# Designing a minibinder against a DUF4388 domain-containing protein

The target was a DUF4388 domain-containing protein from Gammaproteobacteria.

Target sequence: MAQPQLSHFVKFVNDELQKLCAEQRTGTFLVVTSNSQLAQFVLKKGEIVALIFQNKHGLEALEVLESLRYQDVRANTSRFTEGHLSSSKVLVPPTDYILELLRGKPARSPSGTDPKSVRMTDRAKAIVEEELVEFIGPMAVIVCEEVWNSVSSLDTALDALSRELPDPGQAERFRRNVLERLS

Starting binder sequence: SLMMDVLVEAHKYLMDKVKKGIKVSKRKLIMKIIKELEKKGLTNREIAKIVKDVSDIYDYIVEEAANN

Computed backbone of the complex, before any changes:
Amino acid sequence: MAQPQLSHFVKFVNDELQKLCAEQRTGTFLVVTSNSQLAQFVLKKGEIVALIFQNKHGLEALEVLESLRYQDVRANTSRFTEGHLSSSKVLVPPTDYILELLRGKPARSPSGTDPKSVRMTDRAKAIVEEELVEFIGPMAVIVCEEVWNSVSSLDTALDALSRELPDPGQAERFRRNVLERLS
Amino acid sequence: SLMMDVLVEAHKYLMDKVKKGIKVSKRKLIMKIIKELEKKGLTNREIAKIVKDVSDIYDYIVEEAANN
């Protein structure tokens, strides 16, 4: 039986990181996915010292990358930019481990995302952001982010965001539109 | 691509400012980028995707600088 193929995104990232690591580069490798999501890989002298993806860092970001190995996600564009900051202490696995993991060890079939939390899911956050963009424009992304950092429930978030709208009619339409898309 | 050009420019700008110890307001940076992209004719939805990714760059670089 043929083995599943690595996603375009993960294969591309793994290939490019191998080159950058072999060249002992120092800088940040930026990759935008077909879903317009940004992955960041920070290198110091050929070692991966940070990774950021989907607002997750380090091991959590790596877990998301691992889960995408066999998903239909593409790398749309990428760029490497030179330079570095003084290092943080966020732990990442050794570079060789990361590269081997992304190379497609047959360890985890799409074992699902977890859980069960009734908190705001990434899907719910995306819907809220998209709807608020229609009412207040692209700054909605930042307004939502500030709310995500201060509340933990959808109802509380919608209350806070509704206060950013200029009138109660817009607030009611915003809330209704979000709840319809979530149902 | 325009999105990647914006992301790289923001990254270089923020790296330069934090190395010089200059504080950068996220809201001011994002508003400036929004206005520039509006002049290029992008829709609100297109701009929102770009600035969401700019925000991720900002958060990492500013958090990293704060750990000094």

All structures here were computed, and every effect on binding is a prediction from those models rather than a measurement.

## 1. Asp53→Pro

Substituting Asp53→Pro in the binder's third helix reduced predicted binding. Both residues lay against target Leu38, but binder Lys49 lost contact with target Ser36, while binder Ser1 gained a hydrogen bond to target Thr77. Proline lacks a backbone NH and may have strained the helix. The starting design remained the parent sequence.

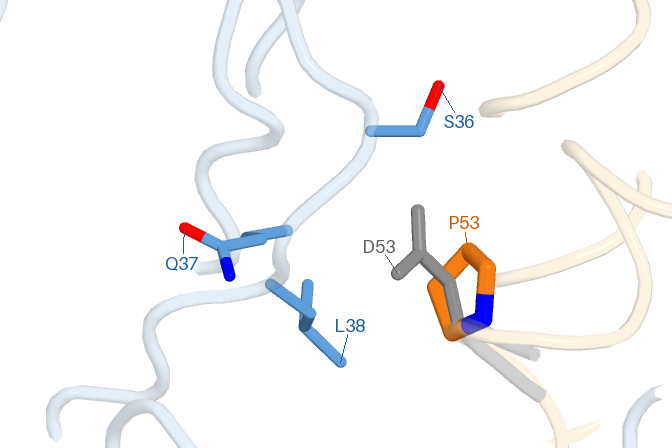
Binder Asp53→Pro near target Ser36, Gln37 and Leu38, with the old side chain gray, the new one orange and target residues blue. Throughout, dashed lines are the polar contacts of just the one model drawn; the text goes by what most predictions agree on, which may be fewer bonds.

## 2. His11→Trp

The design with His11→Trp, in the first helix, underperformed badly in silico. Histidine had touched target Thr28 and Thr81 and hydrogen-bonded to Thr28. Tryptophan kept both contacts but lost the bond, although binder Asn68 gained one to target Ser86. This threonine patch probably suited a compact polar ring better than a bulky one. The substitution was discarded.

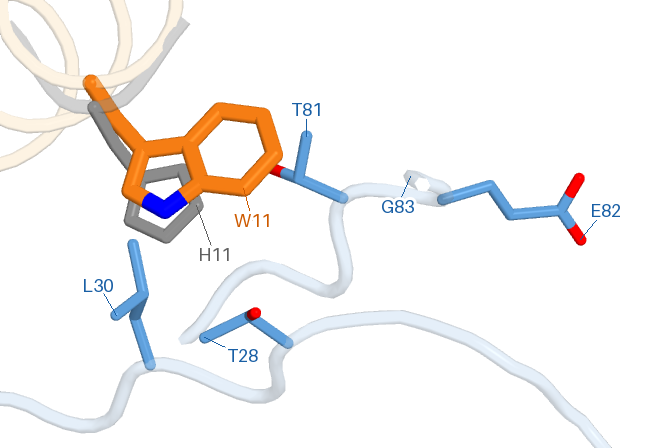
Binder His11→Trp beside target Thr28, Leu30 and Thr81.

## 3. Met4→Asn

Met4→Asn, also in the first helix, was predicted to be severely damaging and was dropped. Methionine had nestled among target Leu30, Val32, Thr77, Ser78 and Arg79, whereas asparagine found no lasting partner. Binder Met3, His11 and Ile30 also lost contacts. A short polar amide apparently could not replace a long, flexible hydrophobic chain on these target strands.

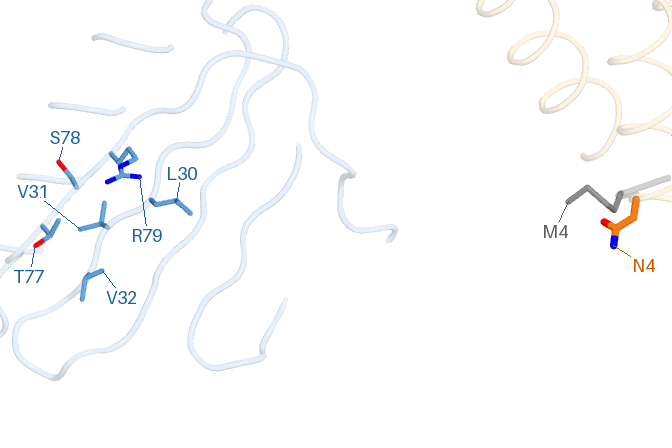
Binder Met4→Asn among target Leu30, Val32, Thr77, Ser78 and Arg79.

## 4. Lys26→Ala

With Lys26→Ala in the second helix, predicted binding was sharply reduced. Lysine had formed a salt bridge with target Glu145, which alanine cannot do. The charge pair may have helped position the binder, but the variant could not be placed reliably on the target, leaving that explanation uncertain. Lys26 was retained.

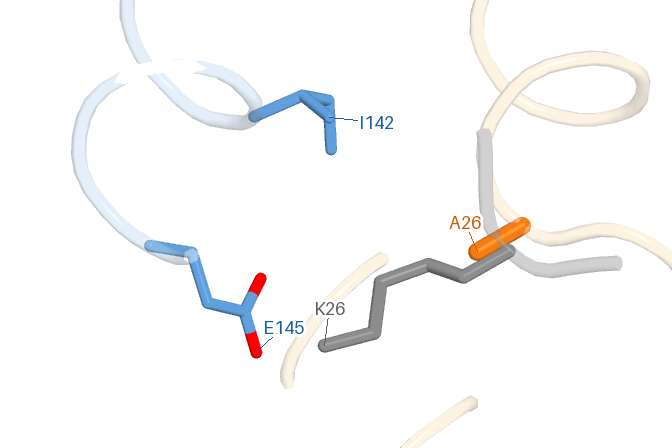
Binder Lys26→Ala near target Ile142 and Glu145.

## 5. Glu64→Arg

The charge reversal Glu64→Arg, late in the third helix, was predicted to be tolerated. Glutamate had touched target Leu85 and Ser88, hydrogen-bonding to the serine's side chain and backbone. Arginine kept only the Leu85 contact, suggesting that those bonds contributed little. The parent sequence stayed as it was.

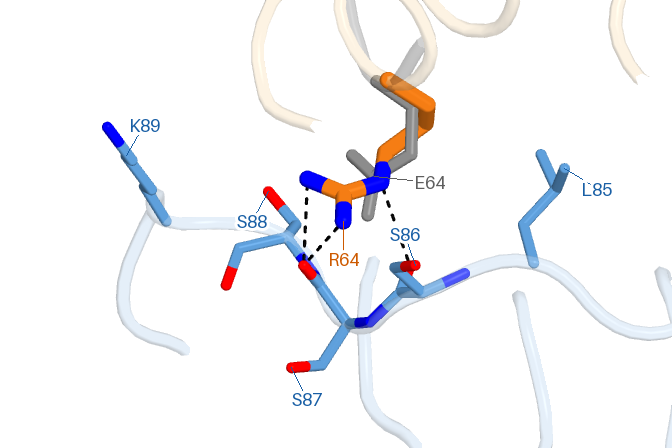
Binder Glu64→Arg alongside target Leu85 through Lys89.

## 6. Asp56→Tyr

The design with Asp56→Tyr, in the third helix, outperformed the parent sequence in silico. Aspartate had only grazed target Gln40 and Asn55, while tyrosine rested against Gln54 and Asn55 in a target loop. Aromatic rings can lie against amide side chains, and the larger residue probably filled underused space. This design became the parent sequence.

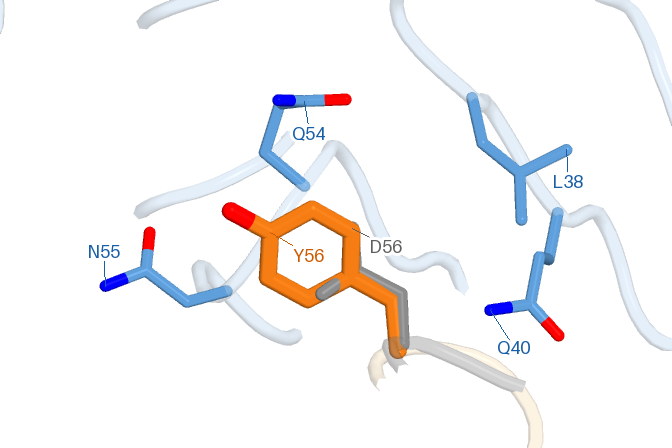
Binder Asp56→Tyr near target Leu38, Gln40, Gln54 and Asn55.

## 7. Tyr60→Phe

Predicted binding fell steeply with Tyr60→Phe in the third helix. Tyrosine had contacted target Val42, Ala50 and Ile52; phenylalanine kept Val42 and Ala50 but exchanged Ile52 for Leu85 and Ser88. Elsewhere, binder Tyr56 lost target Gln54 and His11 lost target Thr81, while binder Met4 and Leu7 gained contacts. The hydroxyl may have helped seat the ring, although no hydrogen bond from it was evident. Tyr60 was kept.

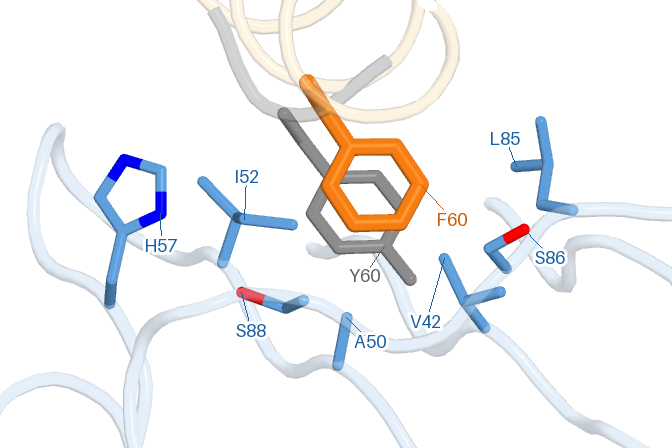
Binder Tyr60→Phe with target Val42, Ala50, Ile52, Leu85 and Ser88.

## 8. Met15→Glu

Met15→Glu, in the first helix, was predicted to be highly damaging. Methionine had leaned on His84 and Leu85 in a target loop. Glutamate made no persistent contact, and the binder adopted a different pose. Burying a carboxylate against leucine is costly, which may explain the shift. The substitution was not carried forward.

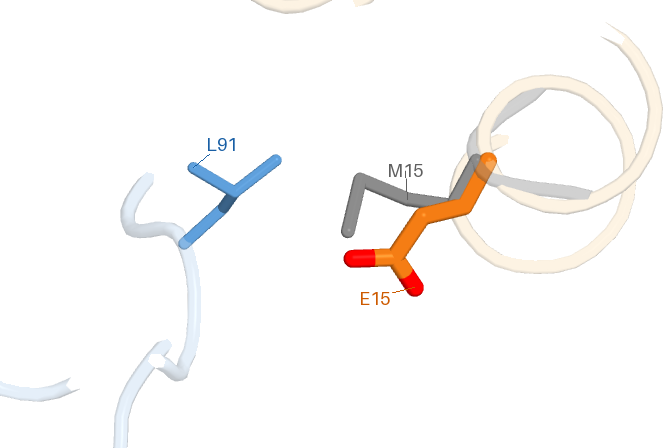
Binder Met15→Glu with target Leu91, the old binder superimposed on the new pose.

## 9. Lys52→Arg

Lys52→Arg, in the third helix, left predicted binding essentially unchanged. Both side chains formed a salt bridge with target Glu129 and lay against Val141, which binder Val51 now also touched. Either long, positive residue seemed to serve, and the parent sequence kept lysine.

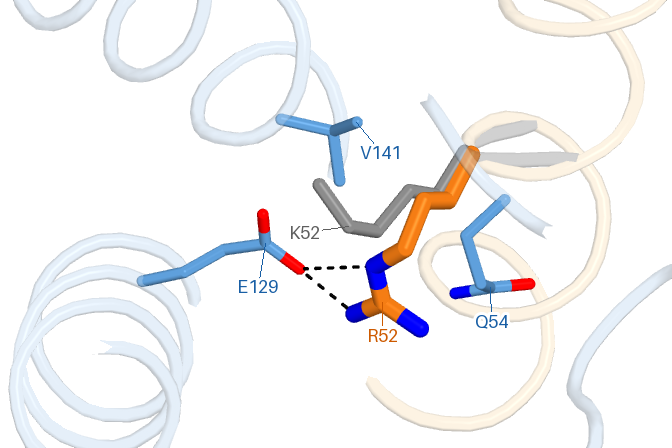
Binder Lys52→Arg near target Gln54, Glu129 and Val141.

## 10. Asp53→Asn

Asp53→Asn was predicted to be advantageous. Asparagine preserved the third helix's contact with target Leu38 and added a hydrogen bond to the backbone of target Ser36. Its amide can donate such a bond, unlike aspartate or proline, which plausibly explained the gain. The benefit came even though binder Glu64 and Asn68 lost contacts with the target loop around Ser86. This design, carrying Tyr56 and Asn53, became the parent sequence.

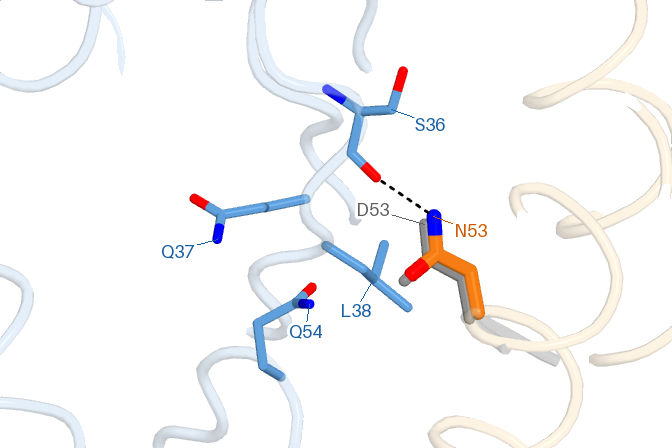
Binder Asp53→Asn beside target Ser36, Gln37, Leu38 and Gln54.

## 11. Glu63→Gln

The design with Glu63→Gln performed on a par with the parent sequence in silico and was not adopted. Neither side chain at this third-helix position consistently reached the target, so the charge probably mattered little. Added contacts from binder Ser1 and Glu64 brought no evident benefit.

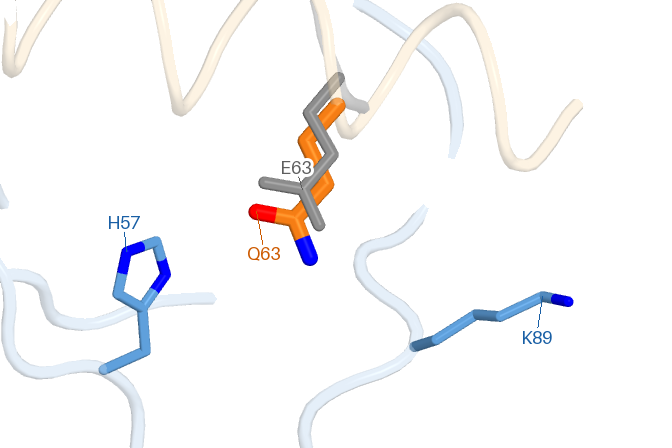
Binder Glu63→Gln with target His57 and Lys89.

## 12. Met31→Ala

Met31→Ala, in the second helix, was predicted to be tolerated. Methionine had pressed against target Met139, which alanine only brushed and binder Arg27 no longer touched. Binder Ile30 and Ile34 still covered Met139, perhaps making Met31 dispensable, and new contacts from binder Tyr60, Glu64 and Asn68 may have compensated. The parent sequence was retained.

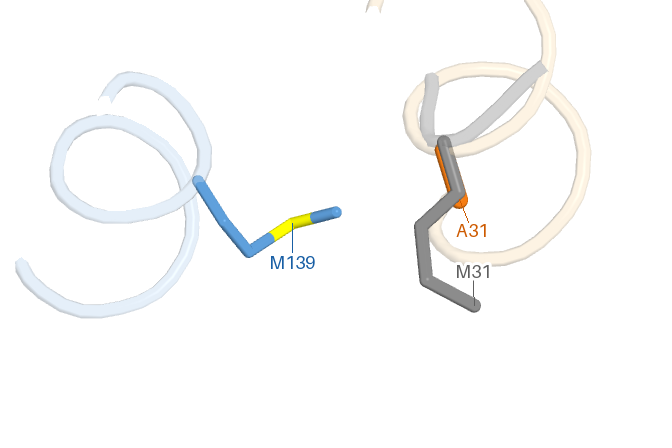
Binder Met31→Ala next to target Met139.

## 13. Asp59→Ala

Predicted binding was about the same after Asp59→Ala in the third helix. Aspartate had sat near the like charge of target Glu145; alanine had no regular partner, and binder Tyr60 picked up target His57. Any repulsion was presumably weak, perhaps offset by binder Lys26. The substitution was set aside.

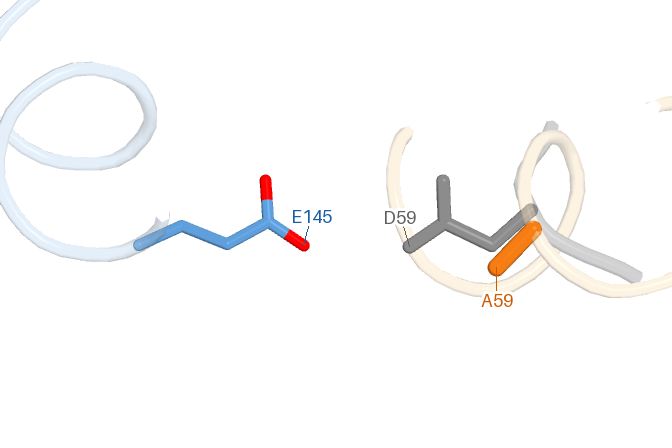
Binder Asp59→Ala near target Glu145.

## 14. Ile57→Val

Ile57→Val, in the third helix, was predicted to be neutral. Isoleucine had rested on target Leu38, whereas the shorter valine only skimmed Leu38 and Gln40. Binder Glu64 regained contacts with target Leu85 and Ser88. A tight fit at position 57 seemed unnecessary, and the parent sequence kept isoleucine.

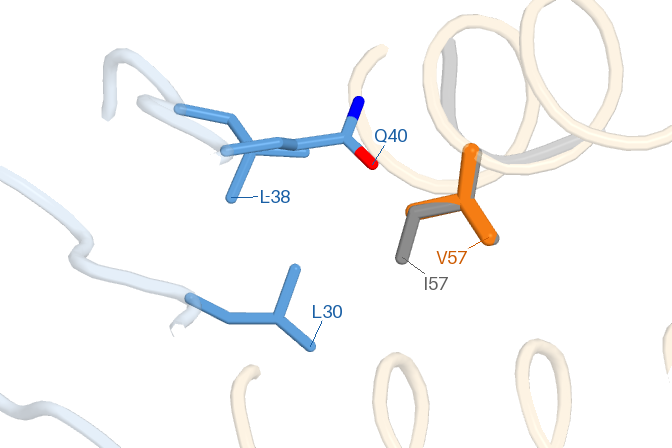
Binder Ile57→Val near target Leu30, Leu38 and Gln40.

## 15. Glu64→Met

Glu64→Met made no appreciable difference to predicted binding and was not kept. In this parent sequence, glutamate no longer held a stable target contact, and methionine came only fleetingly near target Ser87, Ser88 and Val90. As with arginine, the result suggested a permissive position at the interface's edge.

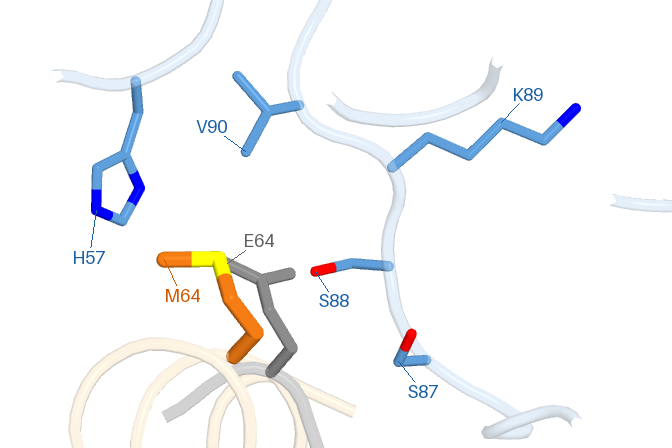
Binder Glu64→Met near target Ser87, Ser88 and Val90.

## What the predictions favor

The best design combined Asp56→Tyr and Asp53→Asn. It far outperformed the starting design in silico, and its interface was modeled with confidence.

Final binder sequence: SLMMDVLVEAHKYLMDKVKKGIKVSKRKLIMKIIKELEKKGLTNREIAKIVKNVSYIYDYIVEEAANN

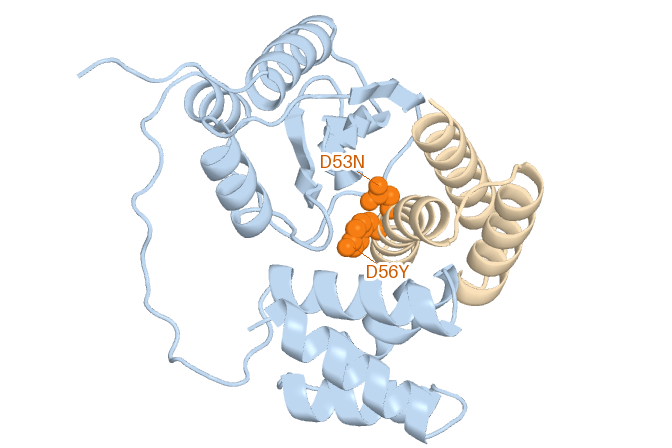
The final complex, with the target pale blue, the binder pale orange and the side chains that differ from the start as orange spheres.

On the binder's first helix, the predictions favor a long hydrophobic residue at 4 against target Leu30 and its neighbors, a compact hydrogen-bonding ring at 11 for target Thr28, and a nonpolar chain at 15 against target Leu85. On the second, they favor a positive residue at 26 opposite target Glu145. On the third, they favor an amide at 53 for the backbone of target Ser36, tyrosine at 56 against target Gln54 and Asn55, and tyrosine at 60 over target Val42, Ala50 and Ile52.

Lysine and arginine both suited binder position 52, and positions 31, 57, 59, 63 and 64 accepted the substitutions tried. Binder Ile30, Ile34, Ile47 and Ala48 covered the target's hydrophobic helical patch around Pro138 and Met139, but their importance went untested.

The predictions argue against a short polar residue at binder position 4, a bulky ring at 11, a negative charge at 15, loss of the lysine at 26, proline at 53 and removal of the hydroxyl at 60.